Designing a nanobody against a pyridoxamine 5'-phosphate oxidase family protein

The target is a pyridoxamine 5'-phosphate oxidase family protein from Micrococcaceae.

Target sequence: MSVEITDHMAKVLDEQLAFIATSSSDGAPNIGPKGSIGVLDDTALIYDETTGGQTLDNIQEGSQIVIAVVDRQWKNGYRFTGRAEILDAGDIFDQRVAARKARGKTPQICSVLIHLDDISTFRPV

Starting nanobody, numbered sequentially along the chain: EVQLVESGGGLVQAGESLRLSCAASGSTLGIYRMGWYRQPPGKQREGVAAIKSSGKTDYAESVKGRFAISKANAKNTVYLQMNSLRPEDTAVYYCKVTQAGINYWGQGTQVTVSS

Folding the sequences together gives this model.
Amino acid sequence: MSVEITDHMAKVLDEQLAFIATSSSDGAPNIGPKGSIGVLDDTALIYDETTGGQTLDNIQEGSQIVIAVVDRQWKNGYRFTGRAEILDAGDIFDQRVAARKARGKTPQICSVLIHLDDISTFRPV
Amino acid sequence: EVQLVESGGGLVQAGESLRLSCAASGSTLGIYRMGWYRQPPGKQREGVAAIKSSGKTDYAESVKGRFAISKANAKNTVYLQMNSLRPEDTAVYYCKVTQAGINYWGQGTQVTVSS
């Protein structure tokens, strides 16, 4: 109940490149950009894994997810922390496949639903 | 695939009212959020008003008390009642719908407010 994605957070996610951080089971950190993070509802984010890689491997091993995004003027920054659910079937997955196809893009391997546990704000240096 | 049809724009005098509507079709999934954005001439697109599936509303400060957003759930339609219009409200108004983490945008409808 303490977590709510606001309209301003959604605007920043829509306009800016976000970075997703995960760790391997051995604790090795990994960070990469994700260009298409959407707001599923007040407490959840979603994005697509298109080629796989270390981020998806870490998620499959049970990694916590941290997403960071800042606006270009360094006025606002948000950190979203949560747990992943991999979607490779079902209505949400199918609608995202169709949306990608409508834009001329290949289907995603899976969609990653992120159940948020915490949102913090920061102003980057 | 979700499609949006906007209507209700036009040319009006300052102080007058307009009502915009946006109907969403092409999906059976529940819509999380519907709203309106506007792009004034030479400026970036900015949020105007939004309504969530819960009925919760949000407004830009510049329109509070003058604009009212509402929805008709059975028709997947959102309305923007715009009262006491000012020349600075002149913009292309875009409907936006969020469903399954995807943002869908209408083609835009022009609102022009002359002094």

Every structure and binding outcome here comes from computation, not from laboratory measurement.

Problem: What does Gly101Lys/Asn103Pro do in the binder's CDR3 loop?

Solution: Predicted affinity falls sharply. In the starting design, our first incumbent, the backbone of Gly101 hydrogen-bonds to target Arg96, and Asn103 to target Asp14. The candidate cannot be placed reliably on the target. Lysine adds bulk and proline restricts the backbone, so either swap could be responsible.

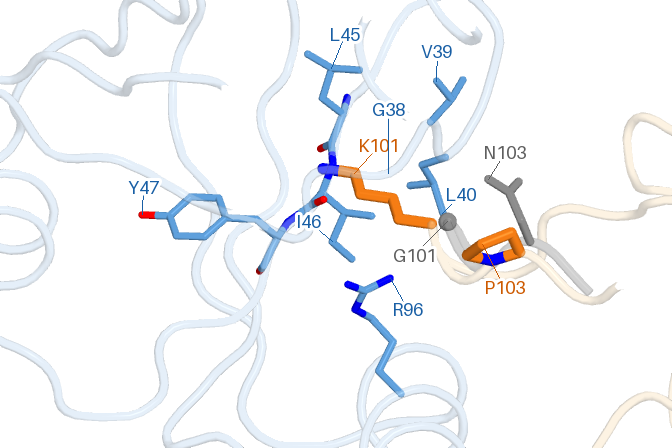
Gly101Lys/Asn103Pro laid onto the incumbent's pose, with old side chains gray, new ones orange, and target residues, including Val39 and Arg96, blue. In every panel, a dashed line is a polar contact in that particular model; a bond that most other predictions lack is treated as absent in the text.

Problem: How does Tyr32Asp/Lys52Ser, spanning CDR1 and CDR2, fare?

Solution: Predicted binding is about the same, so the incumbent stays. Binder Tyr32 lies against target Val39, Asp41 and Asp42 and hydrogen-bonds to Asp42, while binder Lys52 forms salt bridges with target Glu4 and Asp42. The new aspartate only grazes target Leu40, and the serine has no lasting partner. The contacts do not explain why these losses cost so little.

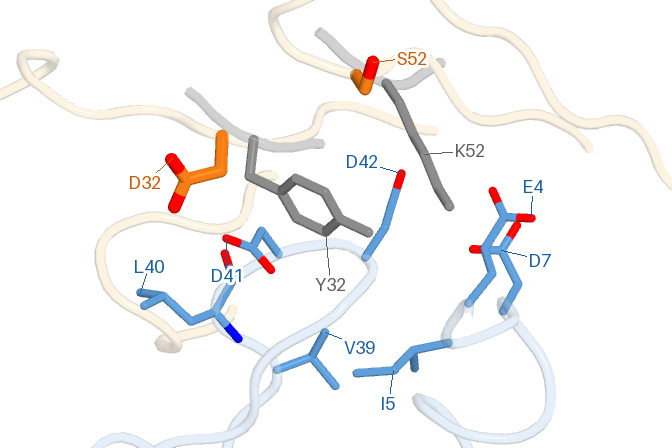
Tyr32Asp/Lys52Ser beside target Glu4, Val39, Leu40, Asp41 and Asp42.

Problem: What happens with Ser27Asp in CDR1?

Solution: This candidate is a better predicted binder and becomes the incumbent. Serine only brushes target Gln95, on a helix, whereas aspartate hydrogen-bonds to it. The longer side chain probably brings an acceptor within reach of the glutamine's amide. Binder Glu1, in the framework, also settles against target Ala102.

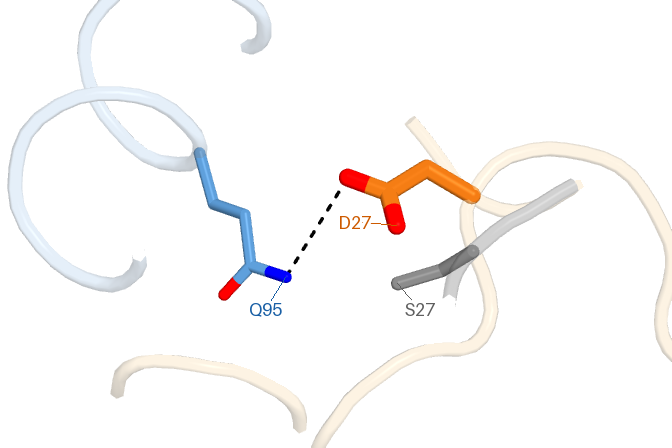
Ser27Asp next to target Gln95.

Problem: What comes of Leu29Ile/Lys52Pro, in CDR1 and CDR2?

Solution: The pair is expected to hurt badly. Isoleucine keeps leucine's backbone hydrogen bond to target Gln95, but proline gives up lysine's salt bridges to target Glu4 and Asp42, and binder Lys56 loses its bridge to Glu4 too. Since the earlier candidate with serine at 52 held level, lost charge may not be the whole story. Proline may distort CDR2, or isoleucine may contribute.

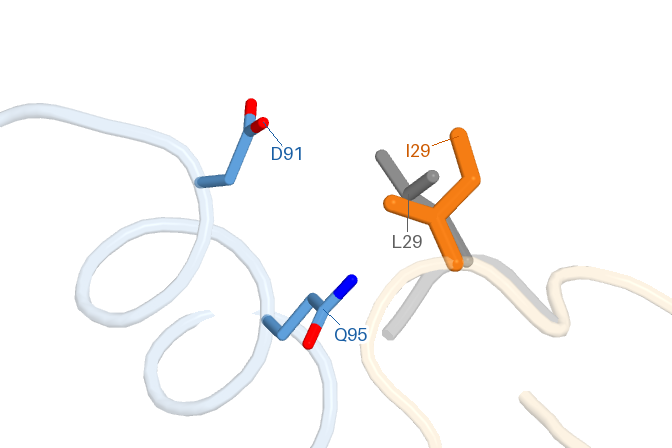
Leu29Ile with target Asp91 and Gln95.

Problem: How does the design respond to Ala100Asp in CDR3?

Solution: It becomes a much poorer predicted binder. Binder Ala100 rests against target Ile92 and hydrogen-bonds through its backbone to target Arg96. With aspartate, no dependable binding arrangement emerges. A carboxylate is plausibly costly to strip of water beside a hydrophobic isoleucine.

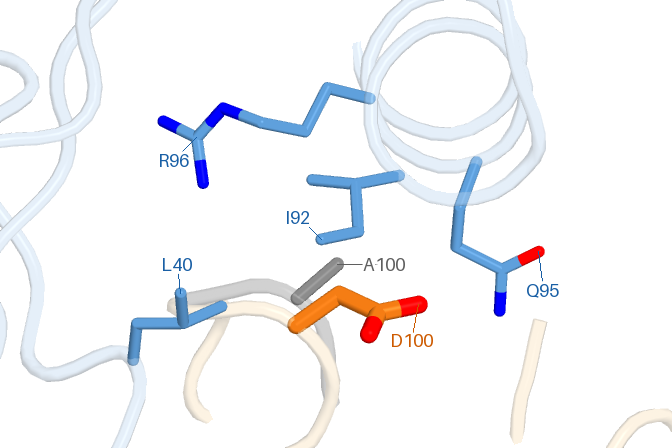
Ala100Asp among target Leu40, Ile92, Gln95 and Arg96.

Problem: What is the effect of Arg33Thr/Asn103Gln, in CDR1 and CDR3?

Solution: These swaps are predicted to diminish binding greatly. Binder Arg33 forms a salt bridge with target Asp7, and binder Asn103 hydrogen-bonds to target Asp14, but the candidate's position on the target is uncertain. Threonine removes a complementary charge and glutamine moves an amide farther out. Their effects cannot be separated here.

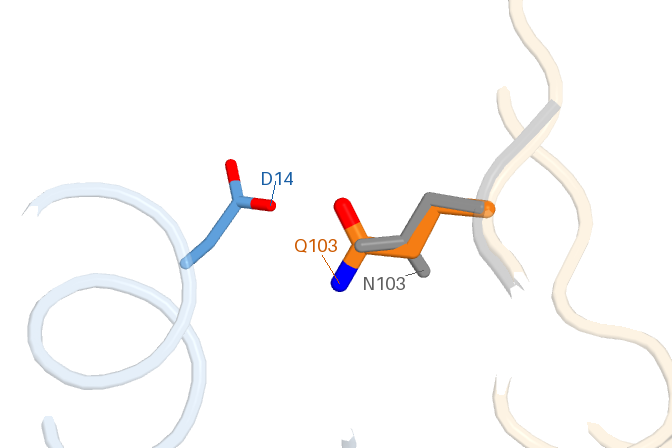
Asn103Gln near target Asp14.

Problem: Where does Tyr104Leu, at the end of CDR3, leave the design?

Solution: Predicted affinity falls. Tyrosine makes only glancing contact with target Ala99, leucine makes no steady contact, and binder Glu1 comes away from target Ala102. The aromatic ring may help by supporting this edge of the nanobody.

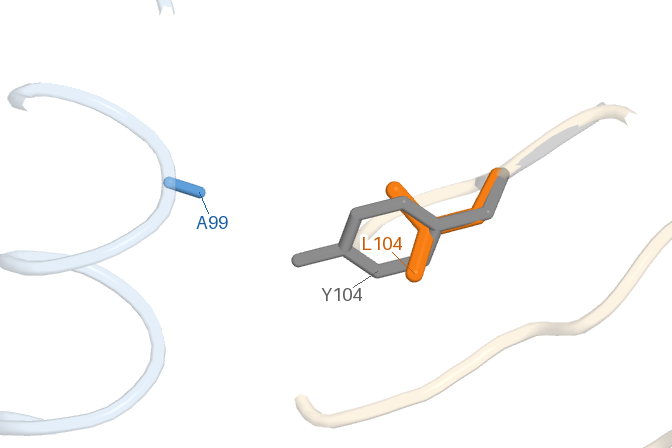
Tyr104Leu alongside target Ala99.

Problem: What does Gly101Arg do in CDR3?

Solution: The swap is expected to hurt severely. Binder Gly101 sits lightly against target Gly38, Val39, Leu40, Ile46 and Arg96, where strands meet a helix. With arginine, the complex has no trustworthy arrangement. The likely reason is that this recess lacks room for a long side chain.

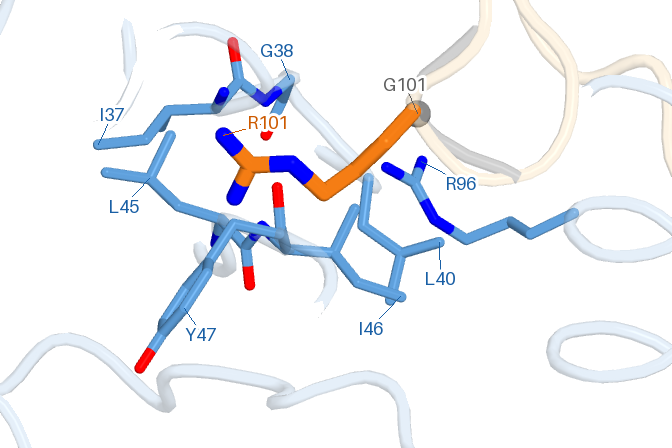
Gly101Arg laid onto the incumbent's pose, among target Gly38, Leu40, Ile46 and Arg96.

Problem: How does Tyr32Trp/Lys52Arg, in CDR1 and CDR2, compare with the incumbent?

Solution: Predicted affinity rises substantially, and both swaps are carried forward. Like tyrosine, tryptophan lies against target Val39 and Asp41 and hydrogen-bonds to Asp42, though the bond to that residue's backbone goes. Arginine keeps the salt bridges to target Glu4 and Asp42, adds another to Asp7, and hydrogen-bonds to the backbone of Ile5. Binder Asp27 and Asp58 also gain packing against target Gln95 and Asp7, respectively.

Arginine's broad guanidinium group can donate hydrogen bonds in several directions, which should suit this acidic patch. Still, this candidate cannot divide the credit between the swaps.

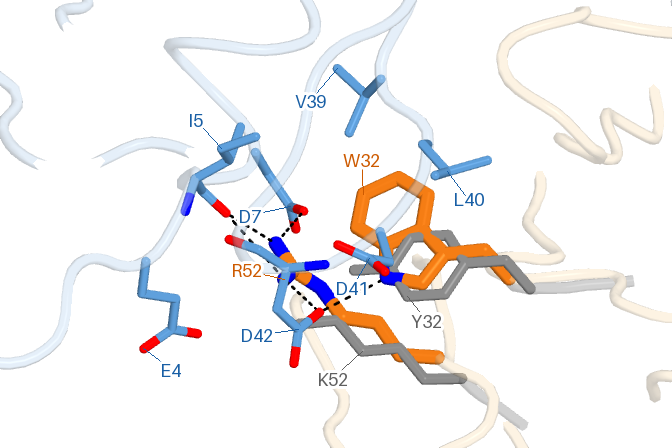
Tyr32Trp/Lys52Arg with target Glu4, Ile5, Asp7, Val39, Asp41 and Asp42.

Problem: What follows from Gly30Phe in CDR1?

Solution: Predicted affinity holds level, and the swap is not kept. Glycine has no regular partner, while phenylalanine leans on target Asp91 and Ile92. Binder Trp32 gains contact with target Ala10 and Leu40, but binder Leu29 loses target Asp91. The gains and the loss may cancel.

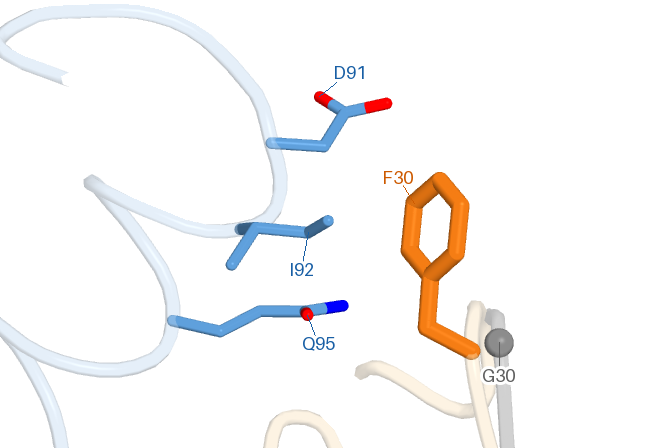
Gly30Phe beside target Asp91, Ile92 and Gln95.

Problem: How does Gln99His/Ala100Trp play out in CDR3?

Solution: The result is a far poorer predicted binder. Histidine meets target Gln95 much as glutamine does, and tryptophan keeps alanine's contacts while adding target Ile92. Farther away, however, binder Glu1, Asp27 and Leu29 lose their packing against target Ala102, Gln95 and Asp91, respectively. A bulkier CDR3 may push its neighbors off the helix.

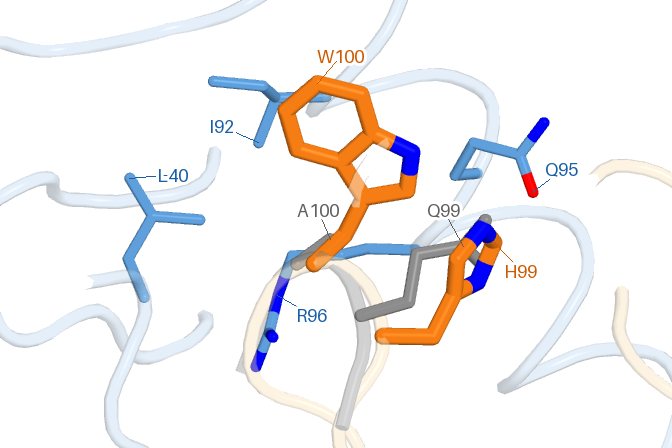
Gln99His/Ala100Trp near target Leu40, Ile92, Gln95 and Arg96.

Problem: What about Ala100Ser/Gly101Leu in the same loop?

Solution: Predicted affinity drops steeply. The incumbent's alanine contacts target Gln95 and Arg96, and its glycine skims the target strands, whereas the candidate finds no convincing fit. Crowding by leucine would agree with the lysine and arginine results at 101, although serine may share the blame.

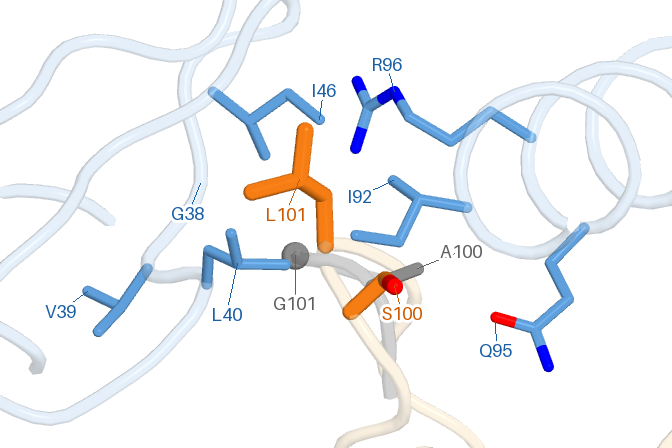
Ala100Ser/Gly101Leu laid onto the incumbent's pose, with target Val39, Leu40, Ile46, Ile92 and Arg96.

Problem: What does Gln99Met change in CDR3?

Solution: It is predicted to diminish binding. Glutamine sits against target Gln95, which methionine scarcely reaches. Binder Asp27 trades its side-chain hydrogen bond and packing there for a backbone bond, and binder Glu1 leaves target Ala102, though binder Trp32 gains target Leu40. Glutamine's polar amide may help organize the contacts around target Gln95.

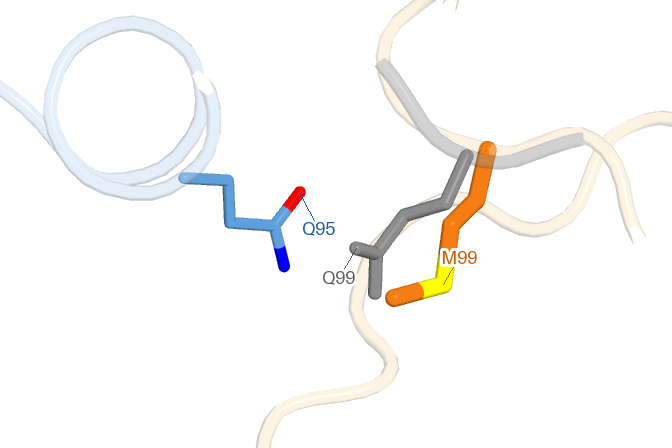
Gln99Met next to target Gln95.

Problem: How does Asp27Ser/Leu29Met fare in CDR1?

Solution: Predicted binding is essentially unchanged, and the incumbent stays. Serine loses aspartate's hydrogen bond to target Gln95, and binder Glu1 parts from target Ala102. Methionine preserves leucine's packing against target Asp91 and its backbone bond to Gln95. It might offset the loss of aspartate, but the contacts do not show how.

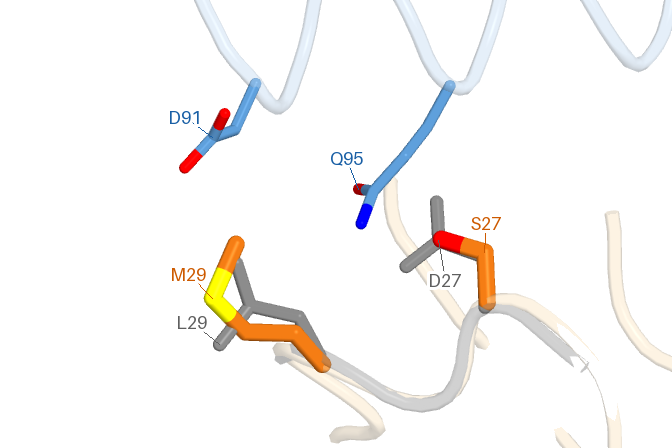
Asp27Ser/Leu29Met with target Asp91 and Gln95.

Problem: What happens with Leu29Lys in CDR1?

Solution: The swap is predicted to boost binding and joins the incumbent. Lysine, like leucine, rests against target Asp91 and bonds through its backbone to target Gln95, so the contacts alone do not explain the gain. A positive charge near that aspartate may be favorable even though no salt bridge appears.

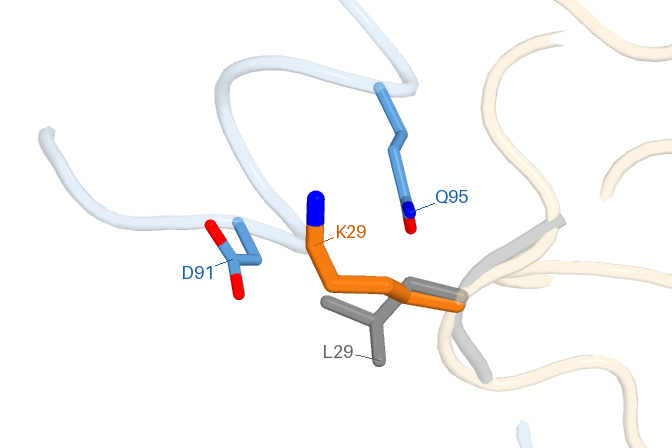
Leu29Lys beside target Asp91 and Gln95.

Problem: What is the effect of Asp27Tyr, also in CDR1?

Solution: This candidate is a poorer predicted binder. Tyrosine still lies against target Gln95 but hydrogen-bonds to target Asp91 instead. Binder Gln99 gains a hydrogen bond to target Gln95, and binder Ala100 packs against it, without making up the difference. Aspartate's smaller size or its own bond to Gln95 may suit the site better.

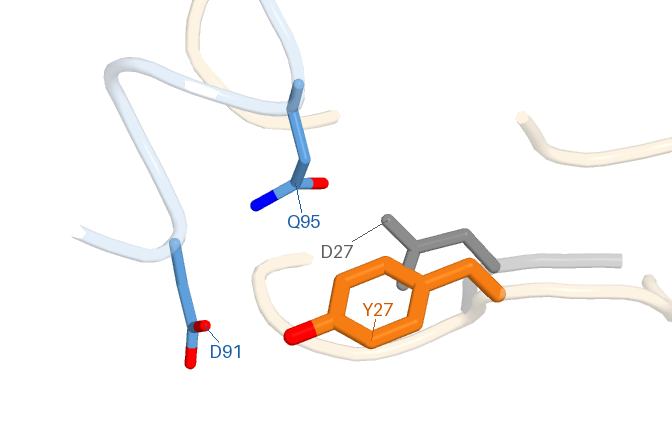
Asp27Tyr near target Asp91 and Gln95.

Problem: What comes of Asp27Ser/Arg52Lys, which restores two starting residues?

Solution: Together they are expected to hurt a great deal. Serine loses aspartate's hold on target Gln95. Lysine bridges to target Glu4 and Asp42 but lacks arginine's links to Asp7 and Ile5, and binder Trp32 loses its hydrogen bond to target Asp42. Separate parts of the interface seem to loosen at once.

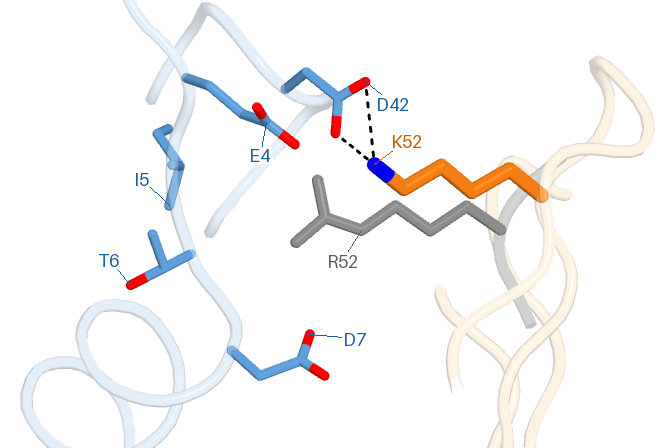
Arg52Lys among target Glu4, Ile5, Asp7 and Asp42.

Problem: What does Arg52Lys do alone?

Solution: Predicted affinity falls. Of arginine's partners, lysine keeps only target Asp42. Binder Trp32 again loses its hydrogen bond, and binder Asp58 its packing against target Asp7. With charge unchanged, arginine's advantage probably lies in its reach and hydrogen-bonding geometry. The milder drop than with Asp27Ser/Arg52Lys also suggests that binder Asp27 contributes.

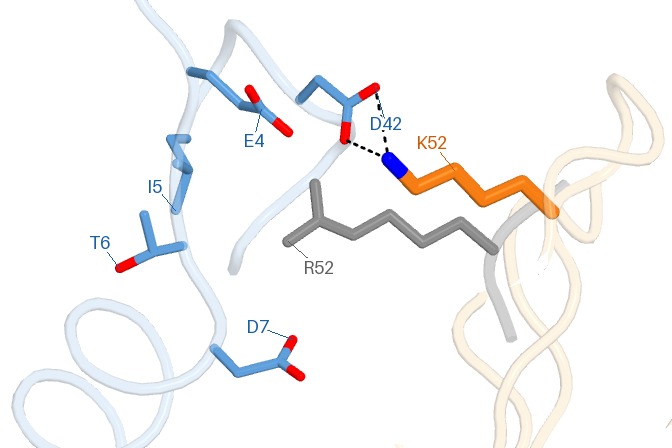
Arg52Lys with target Glu4, Ile5, Thr6, Asp7 and Asp42.

Problem: How does the design respond to Asp58Asn in CDR2?

Solution: The swap is expected neither to help nor to hurt, and is not kept. Aspartate sits against target Asp7 despite their matching charges, while asparagine keeps the packing and adds a hydrogen bond. The contacts leave it unclear why this friendlier pairing brings no gain.

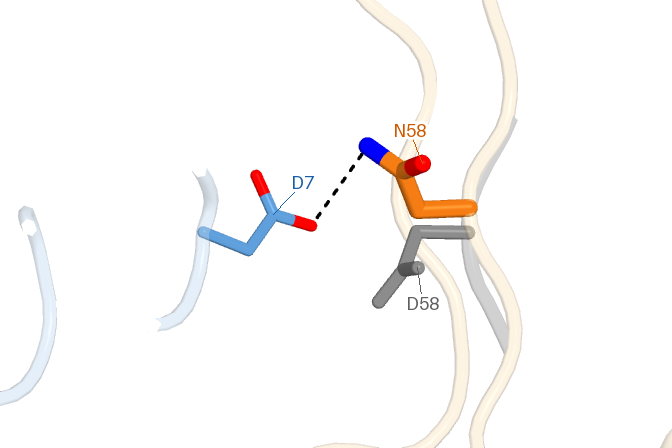
Asp58Asn next to target Asp7.

The best design overall carries Ser27Asp/Leu29Lys/Tyr32Trp/Lys52Arg. It is a far better predicted binder than the starting nanobody, and its interface is modelled with confidence.

Final sequence: EVQLVESGGGLVQAGESLRLSCAASGDTKGIWRMGWYRQPPGKQREGVAAIRSSGKTDYAESVKGRFAISKANAKNTVYLQMNSLRPEDTAVYYCKVTQAGINYWGQGTQVTVSS

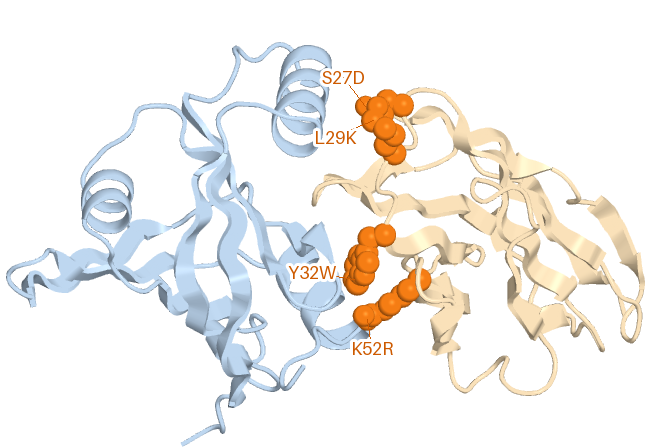
The whole final complex, with the target pale blue, the binder pale orange, and side chains that differ from the start as orange spheres.

At the target's acidic patch of Glu4, Asp7 and Asp42, the predictions favor positive side chains, particularly arginine over lysine at binder position 52. Binder Arg33 and Lys56 add salt bridges there, though neither is tested alone. Next door, an aromatic hydrogen-bond donor at binder position 32 covers target Val39, Asp41 and Asp42, with tryptophan favored as part of a pair with Arg52. Target Asp14 is met by binder Lys96 and Asn103.

Along the target helix, the predictions favor aspartate at binder position 27 and glutamine at 99, both facing target Gln95, and lysine at 29 beside target Asp91. The tip of CDR3 does best when small. In the final model, binder Ala100 fits against target Ile92, binder Gly101 makes a backbone-to-backbone hydrogen bond with target Val39, and the adjacent Ile102 lies on target Arg96 and Ala99.

The predictions argue against long side chains at binder position 101, aspartate at 100, methionine at 99, tyrosine at 27 and leucine in place of Tyr104. Proline at 52 or 103 and tryptophan at 100 are also suspect, though each appears only alongside another swap. Extra contacts alone do not ensure a predicted gain: what this target appears to want is a compact CDR3 tip, polar partners along its helix and an arginine reaching into its acidic patch.